Variants of a minibinder against the antitoxin HicB

The binder covers a surface of bacterial antitoxin HicB formed by an exposed strand edge, the loops at either end and a neighbouring helix bearing acidic and aromatic side chains. All structures and outcomes here are computed, so each verdict reflects a predicted interface and not a measured affinity.

Target sequence: MSVMRHEGYEAAVEYDEDASIFHGEVLNLRDVITFQGRSVDELKQAFADSVEDYRAFCRARGEEPEKPYSGQFLVRTEPSLHRAAASAARHAGVSLNRWVTAALQRAVDSRS

Starting binder, 69 residues: SNPGDRTYRLTVWEKDEKGEIAPAFEVEAVQNPSGLFRAIQRLLFPMPDPDERAARAFESFIEKIKAAQ

The two are predicted to dock like this:
């Protein structure tokens, strides 16, 4: 997965062979923000324009634009998984937050 | 937005759990002079498959724009 960055935002990029076009989607926002480009330069400009559009979209609604990667997010799971994670954290002598963070870090590290 | 951009807005309406028609998705799309799109899509109430419904809303919106040209 190729990732582009602009002003603290990140976007995933995918090439659509059938349409001969790049598609980008901004990551880790509640809103879905997508853009297109036929070249890397066009895609970079479309990404920048999408960030500006998003800022305007939020301001028009009296909202601050969401900052990606605040370090805080809501996870909704099955009660049984929540209970199992809480038990594992207790046995490890750490908070649930710390236990989950370590599990996420291991998962992220194993993908490289 | 940039000179020459065209902005389109779409609201997709669905029946909610009470059977009332309500806004479900809001799409704001911009087409640049070369014909390429960028868009913001916001889910306005919970739906069983929000990602699939957002994608379908965008596809329907693009089809309507093409038909109007």
């Amino acid at each position: 997965m190729s990732v582009m960055r602009h002003e603290g935002y990140e976007a995933a990029v995918e090439y659509d062979e059938d349409a001969s076009i790049f598609h980008g989607e901004v990551l880790n926002l509640r809103d879905v923000i997508t853009f297109q480009g036929r070249s890397v330069d066009e895609l970079k400009q479309a990404f920048a324009d999408s960030v500006e559009d998003y800022r305007a979209f939020c301001r028009a609604r009296g909202e601050e634009p969401e900052k990606p990667y605040s370090g805080q997010f809501l996870v909704r799971t099955e009660p049984s998984l929540h209970r199992a994670a809480a038990s594992a954290a207790r046995h490890a002598g750490v908070s649930l937050n710390r236990w989950v963070t370590a599990a996420l870090q291991r998962a992220v590290d194993s993908r490289s | 937005s940039n000179p020459g951009d065209r902005t389109y807005r779409l609201t997709v309406w669905e029946k909610d759990e009470k059977g009332e028609i309500a806004p479900a998705f809001e799409v704001e799309a911009v087409q640049n002079p070369s014909g390429l799109f960028r868009a913001i899509q916001r889910l306005l109430f919970p739906m069983p498959d929000p990602d699939e419904r957002a994608a379908r809303a965008f596809e329907s919106f693009i089809e309507k724009i093409k038909a109007a040209q």

In the starting model, the binder's third strand pairs with the target through backbone hydrogen bonds to target Val32, Thr34 and Gln36. Each mutant is made from the running best, initially the starting binder, and compared with it. Changes always refer to the binder. Both chains have an Arg38, so watch which is meant.

1. Q: Binder Gln41, in the third strand, makes a backbone hydrogen bond with target Val32. What does Q41G do? A: The mutant scores above the start and becomes the running best. Gly41 keeps the same bond, which needs no side chain. Glycine may let the strand bend more easily here, but the contacts do not explain the gain.

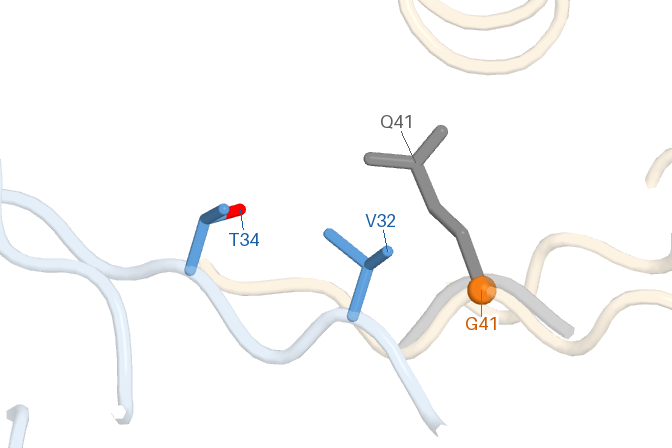
Q41G is shown near target Val32 and Thr34, with the old side chain in gray, the new residue in orange and target residues in blue. The close-ups each come from a single predicted structure, whose polar contacts are dashed; the discussion ignores those that don't recur across predictions.

2. Q: Binder Ser34, in a loop, hydrogen-bonds to target Arg38. Binder Arg38, in the third strand, lies against target Phe35 and forms salt bridges with Asp49 and Asp53. How do S34E and R38H fare together? A: The pair is predicted to bind worse and is dropped. Glu34 forms a salt bridge with target Arg38 but sits near the like charge of Glu42. His38 touches target Phe35, Asp49 and Ser50 and hydrogen-bonds to Asp53, without either salt bridge. Lost charge pairing or the new repulsion could be responsible.

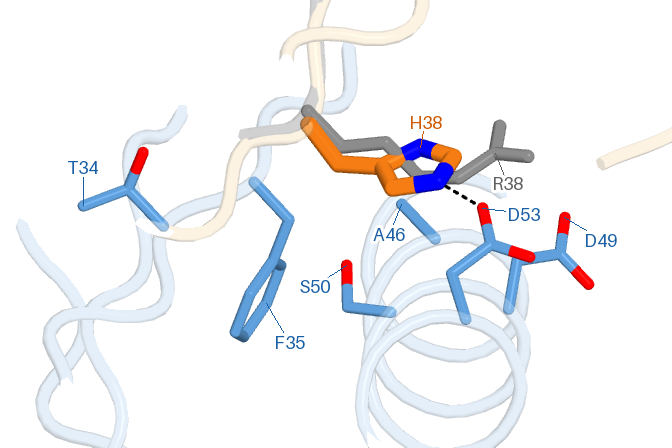
R38H is shown with target Phe35, Asp49, Ser50 and Asp53.

3. Q: Binder Ala39 pairs with target Thr34 through the strand backbone. What follows from A39Y? A: The mutant scores about level with the running best, so alanine stays. Tyr39 preserves the backbone bond and lays its ring against target Val32 and Thr34. Evidently, covering more surface here need not improve the prediction.

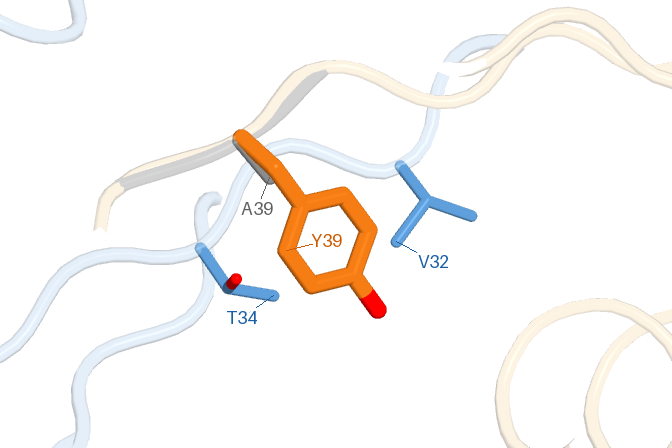
A39Y appears beside target Val32 and Thr34.

4. Q: Binder Phe37 hydrogen-bonds through its backbone to target Gln36, while binder Arg38 pairs with target Asp49 and Asp53. What happens with F37Q and R38G? A: This mutant is expected to be a far weaker binder and is set aside. It cannot be placed reliably on the target, so its contacts are unknown. Glycine removes the positive side chain and may loosen the middle of the strand, though losing the aromatic ring at 37 could also matter.

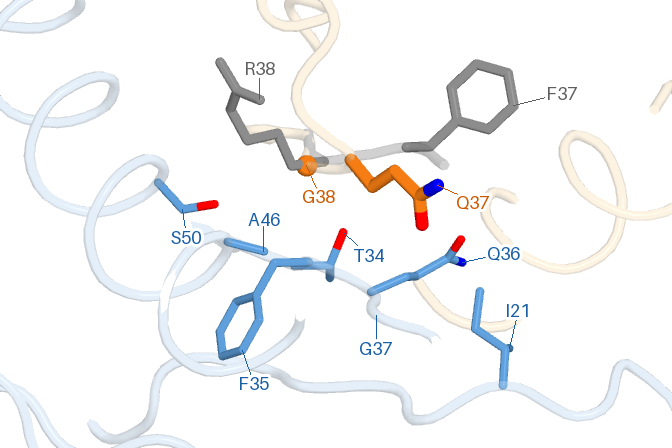
F37Q and R38G are drawn with target residues including Phe35, Gln36 and Ser50.

5. Q: Binder Trp13, in the first strand, has no consistent target contact. Binder Leu36, in the third, rests against target Ile21, Gln36, Gly37 and Arg38. What is the effect of W13E with L36T? A: Predicted binding is about the same, and neither change is kept. Glu13 also finds no lasting partner. Thr36 touches target Ile21, Gln36 and Arg38, and both it and binder Ser34 hydrogen-bond to target Glu42. These polar contacts may make up for the smaller hydrophobic surface.

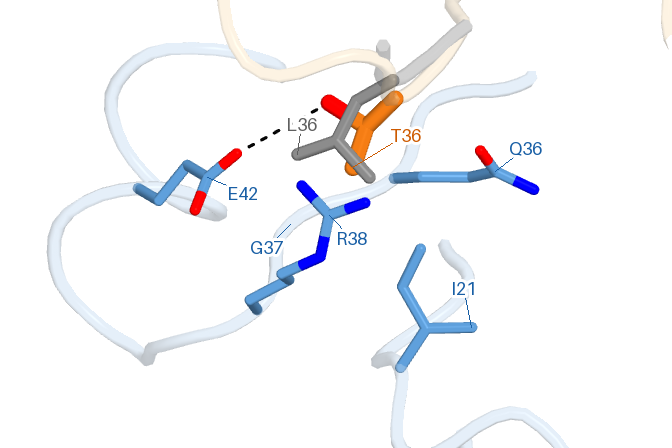
L36T is shown among target Ile21, Gln36, Arg38 and Glu42.

6. Q: Binder Asp51 sits in the helix and makes no regular contact with the target. How does D51K compare? A: It is predicted to bind better, and the running best now carries Q41G and D51K. Lys51 forms a salt bridge with target Glu25. The likely reason for the gain is that a long, positive side chain can reach an acid that aspartate would tend to repel.

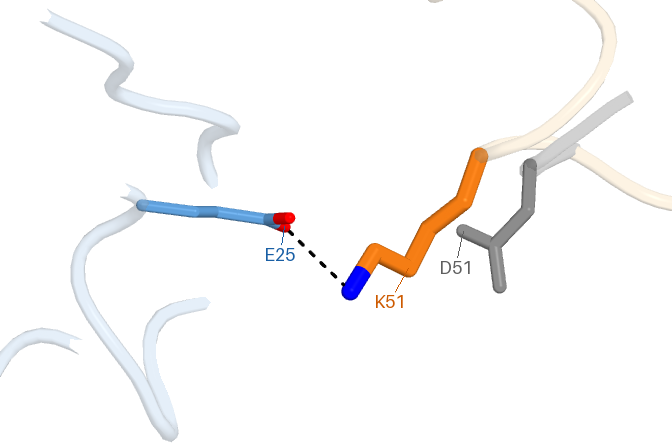
D51K is drawn with target Glu25.

7. Q: Binder Arg38 lies against target Phe35 and pairs its charge with Asp49 and Asp53. What does R38Y do on its own? A: The mutant scores below the running best, and arginine stays. Tyr38 contacts target Phe35, Asp49 and Ser50 and hydrogen-bonds to Asp53, but the salt bridges are gone. Histidine made the same trade in mutant 2, which suggests that filling this acidic site does not replace a positive charge.

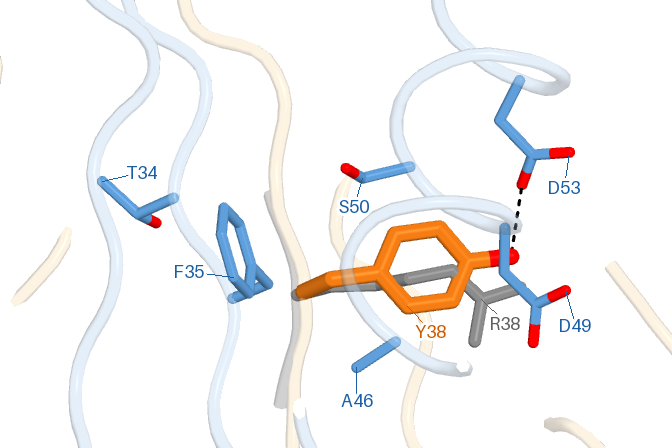
R38Y appears with target Phe35, Asp49, Ser50 and Asp53.

8. Q: Binder Pro3, in the opening loop, has no lasting target contact, and binder Leu36 touches target Gln36, Gly37 and Arg38. What comes of P3D with L36T? A: A weaker binder is expected, so the running best stands. Asp3 gains no partner, Thr36 touches target Gln36 and Arg38, and binder Ser34 loses a hydrogen bond to target Arg38. Since mutant 5 carried L36T without a net penalty, P3D may be the cause, perhaps by adding negative charge near the acidic target helix. Neither change is tested alone, however.

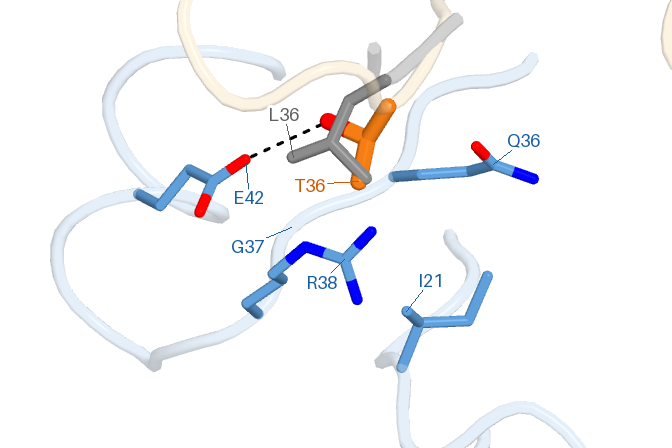
L36T is drawn beside target Gln36, Gly37 and Arg38.

9. Q: Binder Leu36 still meets target Gln36, Gly37 and Arg38. Where does L36H rank? A: It roughly ties with the running best and is not carried forward. His36 leans on target Ile21 and Arg38, while binder Ser34 loses its hydrogen bonds to that arginine. This end of the strand seems able to rearrange its contacts at little cost.

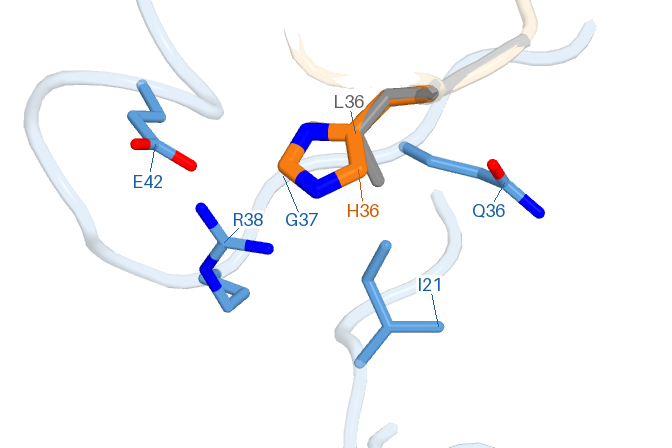
L36H is shown near target Ile21, Gln36 and Arg38.

10. Q: Binder Ile40, in the third strand, nestles among target Ile33, Asp53, Tyr54 and Phe57. What does I40Y bring? A: The mutant is predicted to bind worse, and isoleucine is retained. Tyr40 still touches the target helix but loses Ile33, and binder Arg38 loses its salt bridge with target Asp49. The larger, more polar ring probably fits less well between the target's strand and helix, disturbing the nearby charge pairing.

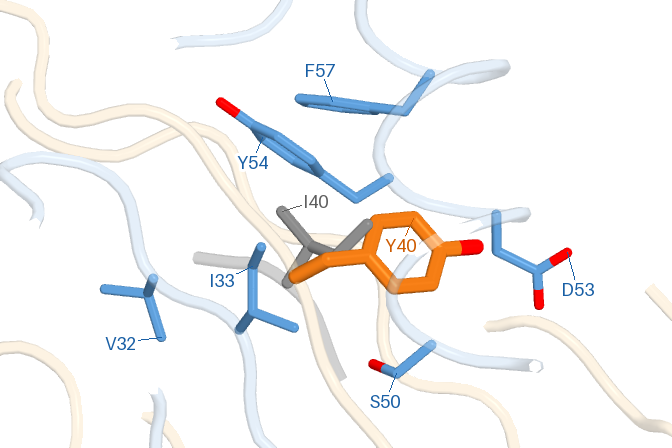
I40Y appears among target Ile33, Asp53, Tyr54 and Phe57.

11. Q: Binder Ser34 hydrogen-bonds to target Arg38 through both backbone and side chain. How does S34Q fare? A: Expected binding is essentially unchanged, so serine remains. Gln34 keeps only the backbone bond, and binder Leu36 loses touch with target Gly37. The serine hydroxyl's bond to the arginine appears to contribute little.

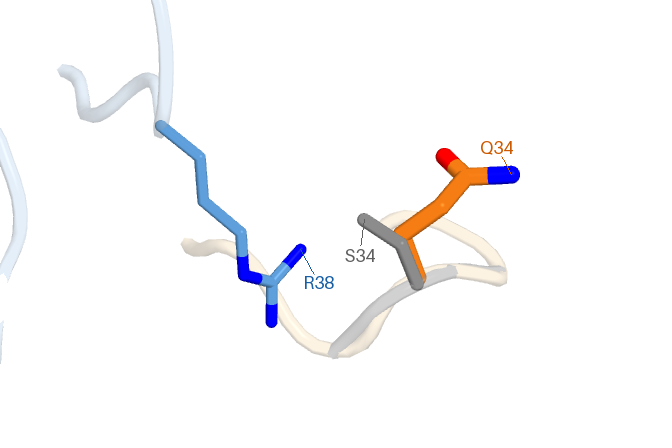
S34Q is shown with target Arg38.

12. Q: Binder Ala39 meets target Thr34 backbone to backbone. What happens with A39R? A: The mutant scores about the same as the running best and is not kept. Arg39 holds the strand pairing and adds a hydrogen bond to target Thr34. Taken with A39Y, this suggests that the backbone does the useful work at this position.

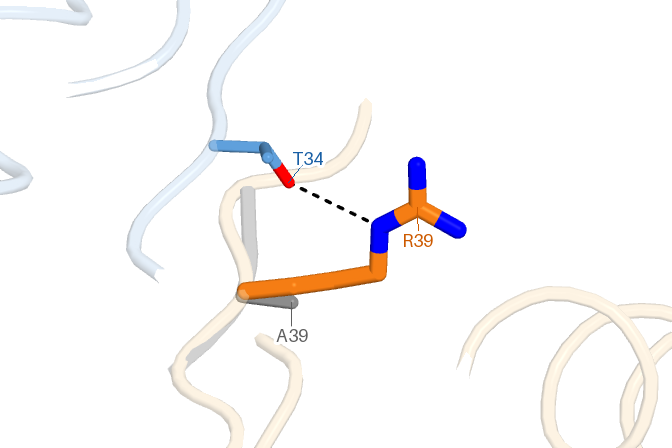
A39R is drawn next to target Thr34.

13. Q: Binder Ser34 reaches target Arg38 from its loop with backbone and side-chain hydrogen bonds. What is the effect of S34W? A: Neither a stronger nor a weaker binder is expected, and the running best stays. Trp34 retains the backbone bond alone, as glutamine did. Tolerance of so large a ring suggests that there is open space around this side chain.

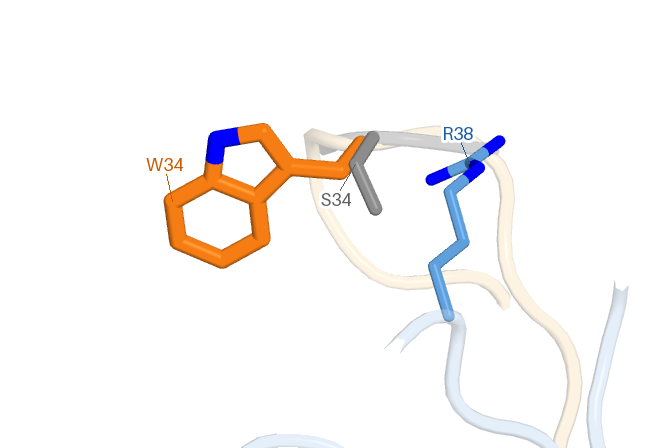
S34W appears alongside target Arg38.

14. Q: Binder Leu36 contacts target Gln36, Gly37 and Arg38, while Phe58, in the binder's helix, only grazes target Thr34. How do L36T and F58I do together? A: The pair scores above the running best, and both changes are carried forward. Thr36 touches target Ile21, Gln36 and Arg38, and binder Ser34 switches its side-chain bond from target Arg38 to Glu42. Ile58 settles against target Val32, as does binder Lys51, which also hydrogen-bonds to the backbone of target Leu29. A closer hydrophobic fit of the helix over Val32 is a plausible reason, especially as the earlier mutants with L36T showed no gain, but neither change is isolated.

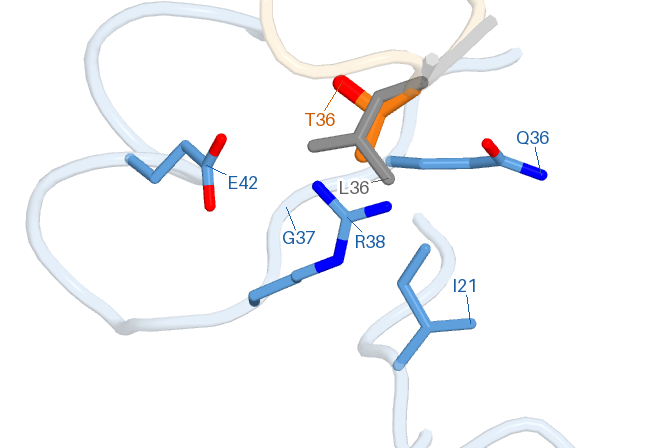
L36T is shown with target Ile21, Gln36, Arg38 and Glu42.

15. Q: Binder Glu28, in the second strand, now just brushes target Phe57. What does E28M do? A: The mutant is predicted to bind about as well as the running best, so glutamate stays. Met28 rests on the ring of target Phe57. Methionine generally suits aromatic neighbours, but this added contact seems to count for little.

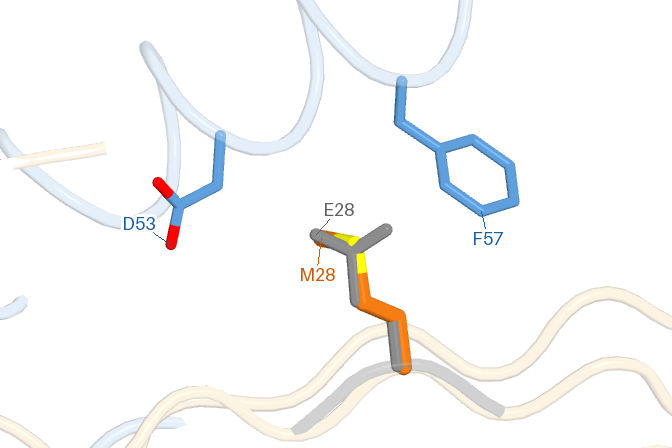
E28M is drawn near target Asp53 and Phe57.

16. Q: Binder Ile65, late in the helix, has no persistent contact with the target. How does I65L compare? A: It scores on a par with the running best and is not adopted. Leu65 also stays clear of the target, and a swap of similar hydrophobic side chains away from the interface would be expected to matter little.

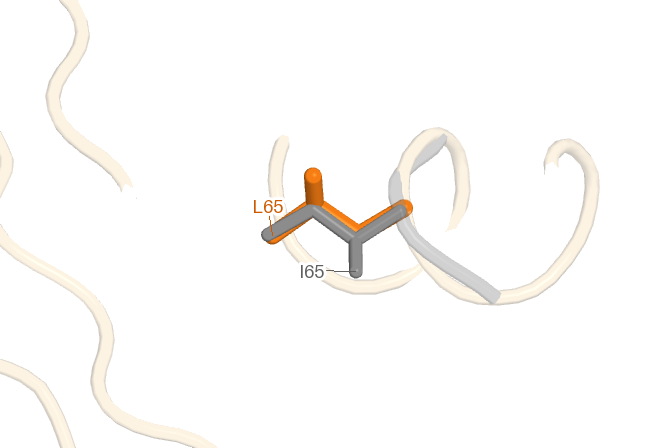
I65L is shown with no target residue close enough to draw.

The best design overall is mutant 14, which carries L36T, Q41G, D51K and F58I. It scores far above the start, and its interface is predicted with confidence.

Final sequence: SNPGDRTYRLTVWEKDEKGEIAPAFEVEAVQNPSGTFRAIGRLLFPMPDPKERAARAIESFIEKIKAAQ

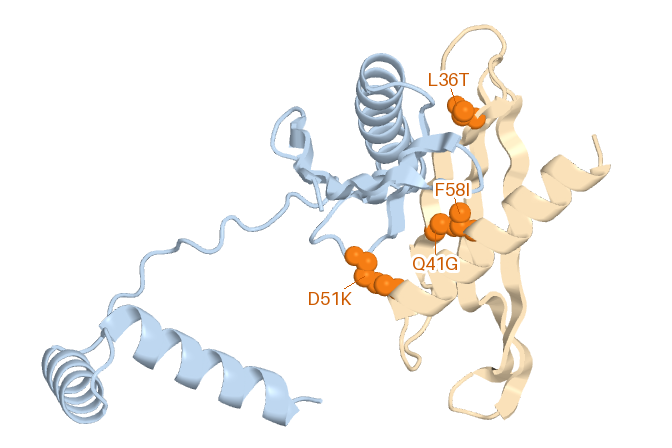
The whole final complex is shown with the target in pale blue, the binder in pale orange and the side chains that differ from the start as orange spheres.

The predictions favor a binder that pairs a strand with the target's exposed edge, using the backbones of binder positions 37, 39 and 41 to meet target Gln36, Thr34 and Val32. From that strand, they favor arginine at 38 for target Asp49 and Asp53, and a branched hydrophobic side chain, isoleucine, at 40 against target Tyr54 and Phe57. Glycine is preferred to glutamine at 41, for reasons the contacts leave open. Salt bridges also join binder Arg42 to target Asp31 and Glu63, and binder Glu26 to target Arg61, though no mutant tests them.

On the binder's helix, lysine is favored over aspartate at 51. It first pairs with target Glu25, but in the final model it bonds to the backbone of target Leu29 and joins binder Ala54 and Ile58 over target Val32. Ile58 and Thr36 are supported only as a pair.

The predictions argue against giving up the positive charge at 38, above all by combining glycine there with glutamine at 37, and against a bulky tyrosine at 40. Binder positions 28, 34, 36, 39 and 65 tolerate the single changes tried, but new contacts at such sites do not by themselves mean stronger predicted binding.